The target was a Nitrosomonas protein containing a surface-adhesin protein E-like domain. Its site comprised β-strands and adjoining loops that presented a mixture of nonpolar side chains, charged groups and exposed backbone. All structures and binding changes described here were computed, not measured.

Target sequence: MKKLLLTLALTFVSTSTLAEWTRVGESDKKGGYTAYADLASARKVGDKAKMWALFDYKIVQKVSGVEFLSEKIRREYDCKEKQMRILAYSLFGWNMESGELIRSYSQPQKWEAVQPGSIDEMEWKVACGE

Starting sequence of the 75-residue minibinder: MTLLEVLRELSRDASRLDLARVLERIRRRGATLQEGFEAMAEVSAELAASGAPAAQREAVARIKRELAREIEREV

Co-folded model of the target and the binder:
Amino acid sequence: MKKLLLTLALTFVSTSTLAEWTRVGESDKKGGYTAYADLASARKVGDKAKMWALFDYKIVQKVSGVEFLSEKIRREYDCKEKQMRILAYSLFGWNMESGELIRSYSQPQKWEAVQPGSIDEMEWKVACGE
Amino acid sequence: MTLLEVLRELSRDASRLDLARVLERIRRRGATLQEGFEAMAEVSAELAASGAPAAQREAVARIKRELAREIEREV
Repeated sequence: MKKLLLTLALTFVSTSTLAEWTRVGESDKKGGYTAYADLASARKVGDKAKMWALFDYKIVQKVSGVEFLSEKIRREYDCKEKQMRILAYSLFGWNMESGELIRSYSQPQKWEAVQPGSIDEMEWKVACGE
Repeated sequence: MTLLEVLRELSRDASRLDLARVLERIRRRGATLQEGFEAMAEVSAELAASGAPAAQREAVARIKRELAREIEREV
């Protein structure tokens, strides 16, 4: 006589806290940086996709008197025309979205072409499901 | 009073500084979350320049992070 399977599989899947940032690629530009995507934040509606990205710099960046080591960016991607624009960004004093939040800005910027072979193209492919 | 003046005053007492109170001040004045963040960033800079107590500086930094999260929900 065969024993009954007593184990019920737990239906709970706790995946939202395992990792927020997935590495997408690296570049030697700006003294070196690593690009990340928050895959859980990716939203595609028709030919448009939105996703959070993070750029983590090896060397302090300085733009308009603001110094930072990481940058969190909400982008919108045109999956048909291969374009992108920034919807919002935040600048952080330390690596990987840590330290002081120095600047936050949420006005959409102009559409720009996604350059072939770039880190931005890697982010575009992730957001668009390519 | 300007939003900056209101938030500066609210920030004088770290124990009373929380997101709900900050959001209420922003809403009462018809300001945007972005304007609220900018005002709190200025308060933070003032506290750093004056050598304010760590607890007060940390409380303001926490509010800036919380406001940024609220902004993120809108984009």

From binder helix 3, Gln34 and Phe37 met the target between Leu101 and Ser106. From helix 4, Lys64 and Arg65 engaged the target loop spanning Glu97 to Leu101, while Glu72 and the terminal Val75 lay against target Trp52. Each variant was made from, and compared with, the best design up to that point, termed the template.

When Q34L and K64Y were introduced into the template, predicted binding was greatly weakened. Binder Gln34 had hydrogen-bonded to target Ser104 and Ser106, and Lys64 had formed a salt bridge with target Glu100 and a hydrogen bond to the Leu101 backbone. The variant could not be placed reliably on the target and was discarded. Loss of these polar contacts was a plausible cause, but the two effects could not be separated.

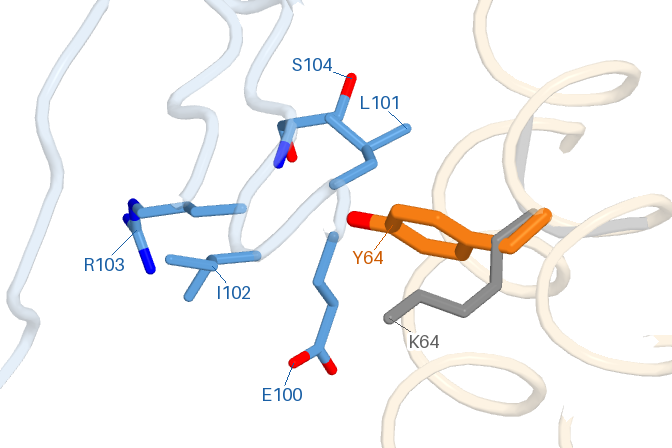
K64Y laid onto the template's pose near target Glu100 to Ser104, with the old side chain gray, the new one orange and target residues blue. Dashes in these pictures mark polar contacts in a single prediction; only those that persist from model to model count as bonds in the text.

The predicted effect of Q34F with E72I was a large drop in affinity. The pair removed both the hydrogen-bonding amide of binder Gln34 and the carboxylate through which binder Glu72 had paired with target Lys72. Neither nonpolar replacement could supply such interactions. No dependable binding geometry emerged, neither change could be blamed alone, and the template was kept.

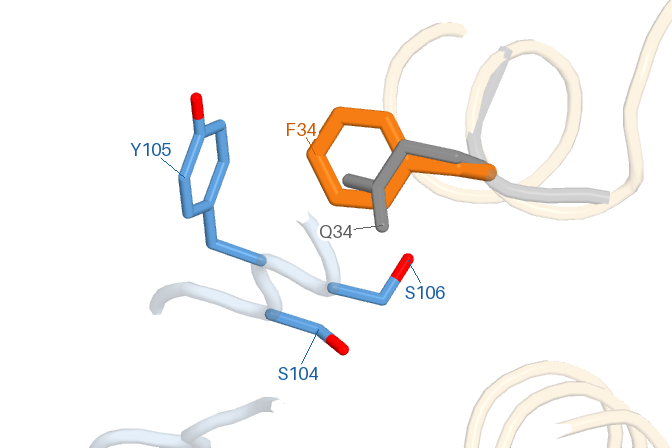
Q34F laid onto the template's pose beside target Ser104, Tyr105 and Ser106.

I71M was predicted to make the design a much tighter binder. Ile71, in binder helix 4, had only grazed target Ser104 and Ser106, whereas methionine packed against both and against Tyr105. Binder Val75 also gained contact with target Leu87. The longer, unbranched side chain probably reached a surface that isoleucine could not. This variant became the template.

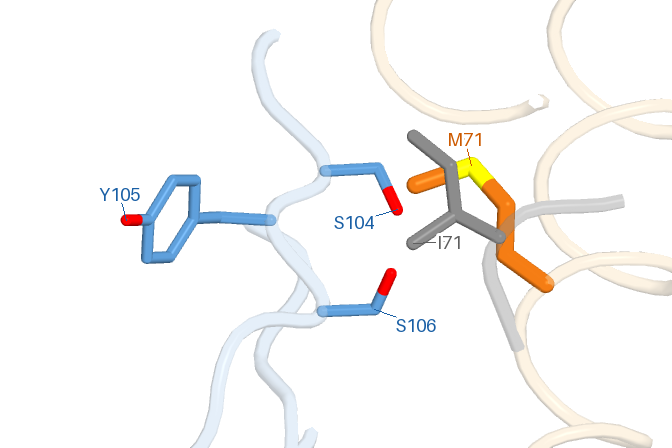
I71M with target Ser104, Tyr105 and Ser106.

With E58Q, computed affinity was neither appreciably raised nor lowered. This helix 4 position had no persistent contact with the target as either glutamate or glutamine, which probably explained why its charge mattered little. The change was not retained.

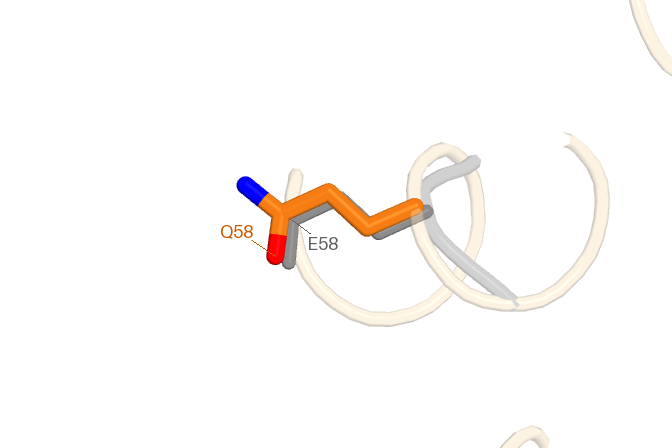
E58Q, with no target residue near enough to be drawn.

When E72I was introduced alone, modelled binding was greatly weakened. Isoleucine preserved the packing against target Trp52 and added Ala88, but gave up the salt bridge to target Lys72. Binder Val75 also lost its contacts with target Trp52 and Ala88. Nonpolar contact apparently could not replace the charge pair, and glutamate was kept.

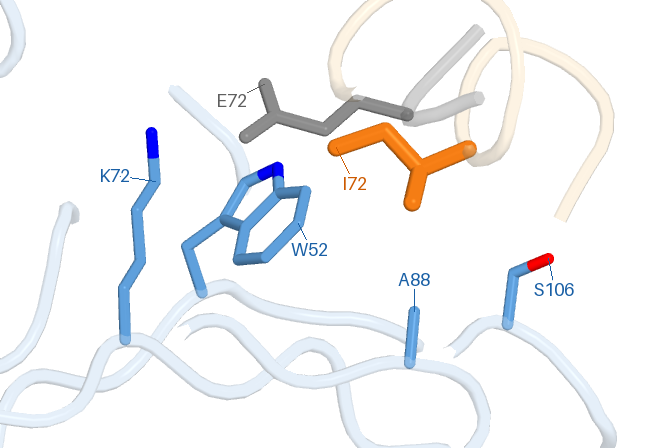
E72I with target Trp52, Lys72, Ala88 and Ser106.

The effect of M71L was to lower predicted affinity. Where binder Met71 had covered target Ser104, Tyr105 and Ser106, leucine reached only Ser106. The two side chains are similarly hydrophobic, so the shorter, branched shape of leucine was the likely cause. Methionine remained in the template.

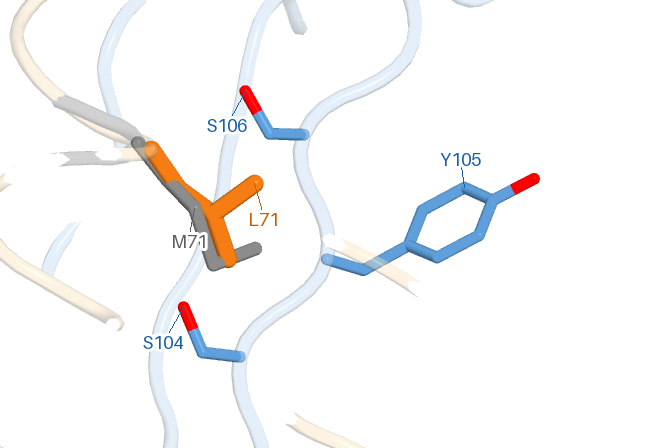
M71L with target Ser104, Tyr105 and Ser106.

R73P and V75A together were predicted to give a much looser binder. Binder Val75 had rested against target Trp52, Arg74, Leu87 and Ala88, but alanine merely brushed Lys50 and Arg74. Binder Arg73 had lacked a stable contact, whereas proline met target Arg74 and Ala88, and the binder's Met71 backbone gained a hydrogen bond to target Ser106. Proline may have distorted the end of helix 4, or alanine may have been too small for the patch. Neither change was carried forward.

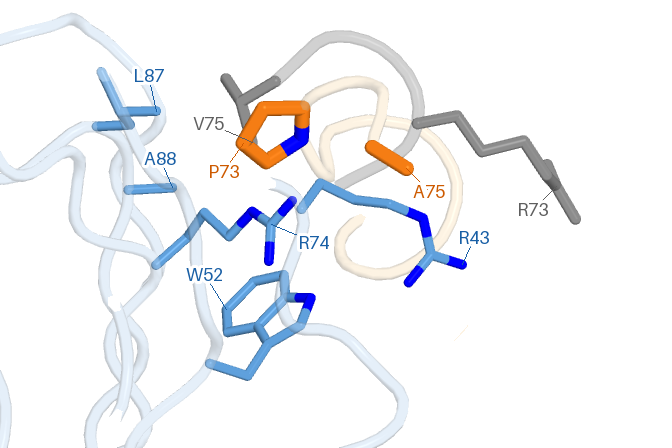
R73P and V75A, with the template laid onto the variant's pose, near target Arg43, Trp52, Arg74, Leu87 and Ala88.

With A41L and A61N, computed affinity was raised relative to the template. Neither alanine had made a lasting target contact. Asn61, in binder helix 4, hydrogen-bonded to the backbone of target Gly99 and Leu101 and packed against Glu100, while Leu41, in helix 3, lightly touched target Leu101 and Ile102. Binder Ser44 and Arg65 gained hydrogen bonds to target Glu100 and the Glu97 backbone, respectively, and Val75 exchanged target Trp52, Arg74 and Ala88 for Ser106. An amide is well suited to exposed loop backbone, but neither change was tested alone. Both entered the template.

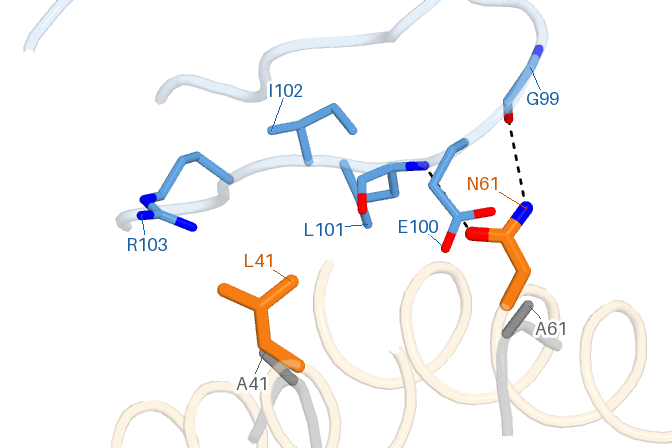
A41L and A61N with target Gly99 to Arg103.

When E72K was introduced, predicted binding was greatly weakened. Binder Glu72 had packed against target Trp52 and paired with target Lys72, so the reversal presumably set two positive charges against each other. No reliable arrangement of the complex was obtained, and the variant was dropped.

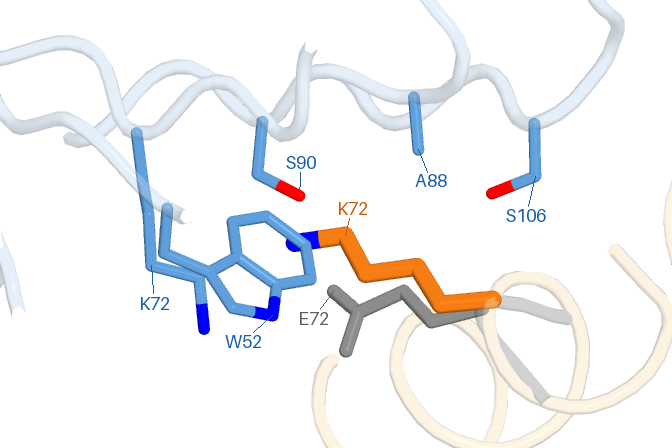
E72K laid onto the template's pose near target Trp52, Lys72, Ala88 and Ser90.

The modelled effect of F37Y was a large loss of affinity. Binder Phe37 had lain across target Leu101, Arg103 and Ser104. Tyrosine retained only Ser104, adding a hydrogen bond to its backbone. Binder Gln34, Met71 and Val75 gained contacts, but Ser44 lost its bond to target Glu100, and Asn61 lost its hold on target Gly99 and Glu100. Accommodating the hydroxyl may have shifted the binder away from this loop. The template was unchanged.

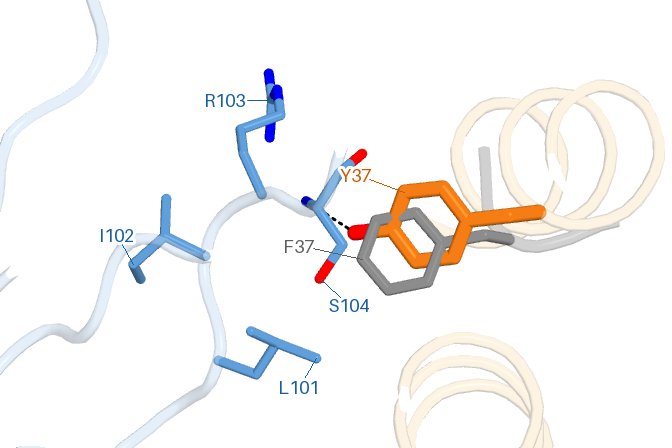
F37Y with target Leu101 to Ser104.

R65D was predicted to make the design a looser binder. Binder Arg65 had packed against target Phe92 and Leu101 and hydrogen-bonded to the backbone of Glu97 and Gly99, while aspartate only skimmed Leu101. Binder Ser44 and Asn61 again lost loop contacts, although Met71 and Val75 gained packing elsewhere. A negative charge was probably unwelcome beside a target loop bearing Glu97 and Glu100, and arginine was kept.

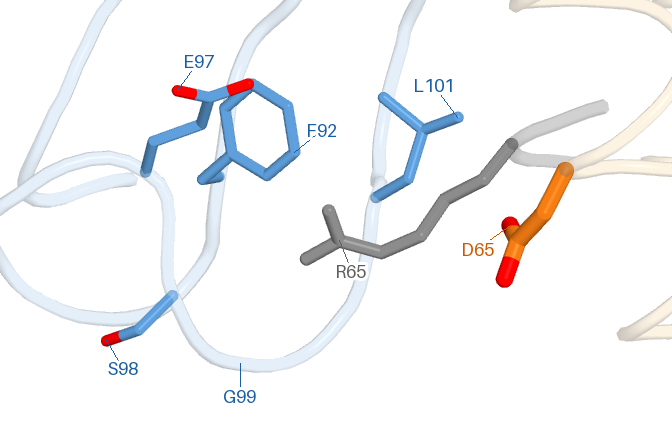
R65D with target Phe92, Glu97, Ser98, Gly99 and Leu101.

With M71F, computed affinity was sharply lowered. Phenylalanine contacted target Ser104 and Ser106, just as methionine did in this template. Binder Leu41 gained packing against target Ile102, and Val75 moved from target Ser106 to Arg74 and Ala88. These contacts did not explain the loss, though a rigid ring may have fitted less easily than a flexible chain. The change was not adopted.

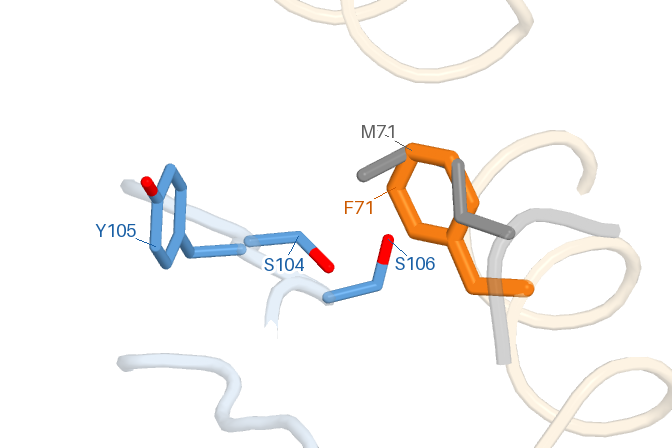
M71F with target Ser104, Tyr105 and Ser106.

When E72I was introduced into the template now carrying Leu41 and Asn61, predicted binding was again greatly weakened. Isoleucine touched target Trp52 and Ala88 but could not pair with target Lys72, and binder Gln34 lost its packing against target Tyr105. The repeated result supported a role for the salt bridge, and glutamate stayed.

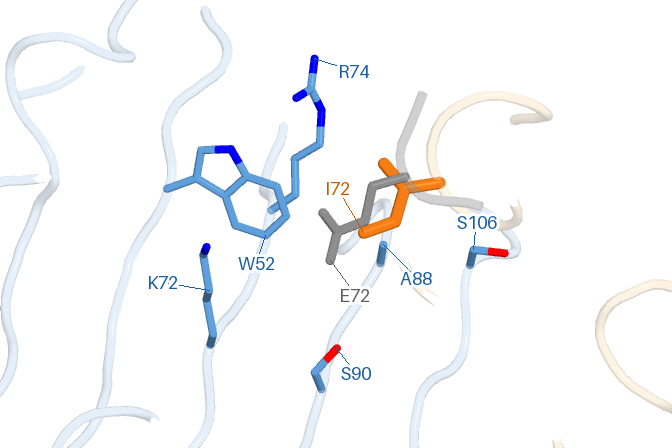
E72I with target Trp52, Lys72, Arg74, Ala88 and Ser90.

The effect of F37M was to raise predicted affinity. Methionine kept the contacts with target Leu101 and Ser104 but not Arg103. Binder Lys64 gained packing against target Leu101 as Arg65 lost it, Val75 regained target Trp52 and Arg74, and Met71 lost target Ser104 and Ser106. A slimmer, flexible side chain may have let the helices settle differently, although this mixed exchange offered no clear explanation. The variant became the template.

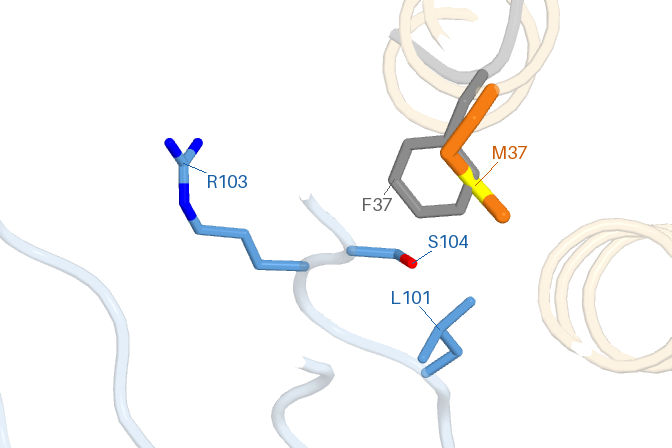
F37M with target Leu101, Arg103 and Ser104.

Q34E was predicted to give a much looser binder. Binder Gln34 had hydrogen-bonded to the backbone of target Ser104 and Ser106 and packed against Tyr105, whereas glutamate bonded only to Ser106. Glutamate has nearly the same shape but no side-chain hydrogen-bond donor, so loss of that donor, or the cost of burying a charge, was probably responsible. Glutamine was retained.

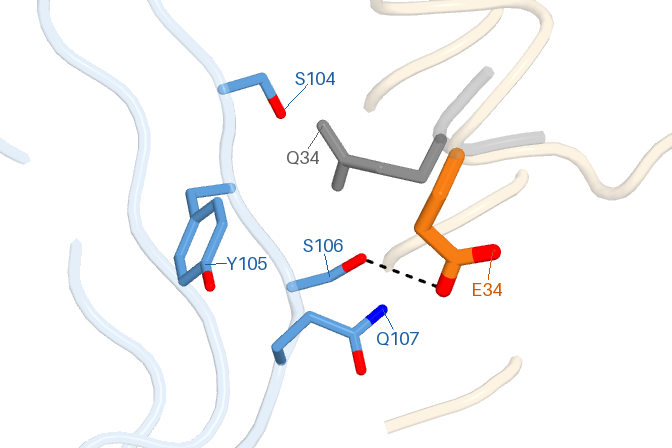
Q34E with target Ser104 to Gln107.

With R65I, computed affinity stayed about level with that of the template. Isoleucine gave up arginine's packing against target Phe92 and its hydrogen bonds to the Glu97 and Gly99 backbone, making only glancing contact with Gly99 and Leu101. Arginine's contacts thus seemed to bring little net benefit, suggesting that the earlier aspartate penalty arose from the acidic group itself. The change was not carried forward.

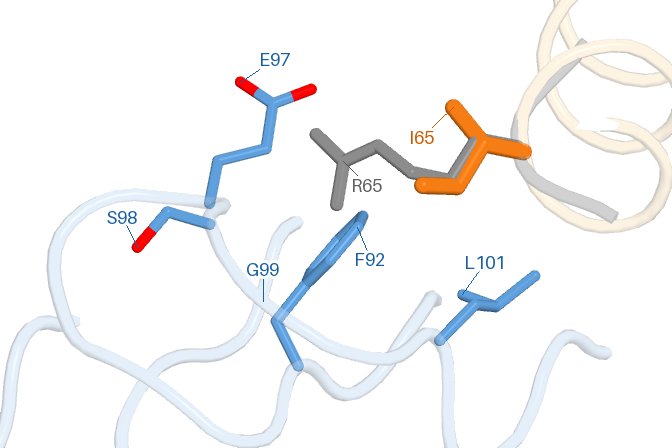
R65I with target Phe92, Glu97, Ser98, Gly99 and Leu101.

The best design overall carried F37M, A41L, A61N and I71M. It was predicted to bind far more tightly than the starting design, and its interface was modelled with confidence.

Final sequence: MTLLEVLRELSRDASRLDLARVLERIRRRGATLQEGMEAMLEVSAELAASGAPAAQREAVNRIKRELAREMEREV

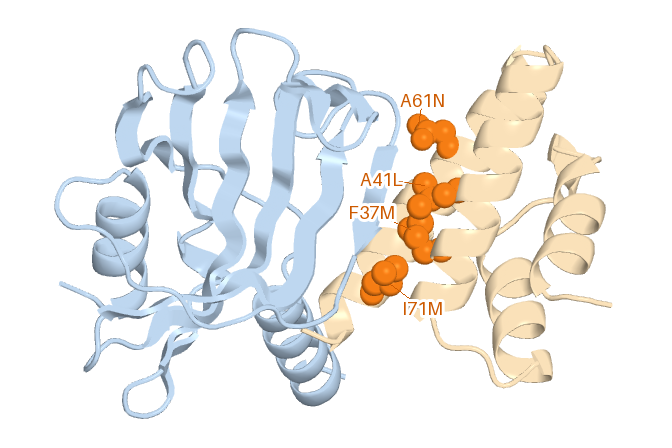
The final complex, with the target pale blue, the binder pale orange and the side chains that differ from the start as orange spheres.

Taken together, the predictions favored a binder with two polar anchors: glutamine at position 34, bonding to the backbone of target Ser104 and Ser106, and glutamate at position 72, pairing with target Lys72 beside Trp52. They also favored flexible, nonpolar methionine at binder position 37, against target Leu101 and Ser104, and at position 71, although the latter's packing did not persist in the final model. Binder Leu41 and Asn61 were favored as a pair, with Asn61 joining Ser44 and Lys64 at the target loop around Glu100. Binder Val75 covered target Trp52, Arg74 and Ala88, but like Lys64 it was never changed alone. Binder position 58 tolerated glutamine, and position 65 isoleucine.

On the binder, the predictions disfavored acidic residues at 34 and 65, a nonpolar or positive residue at 72, tyrosine at 37, branched or aromatic side chains at 71, and proline at 73 combined with alanine at 75.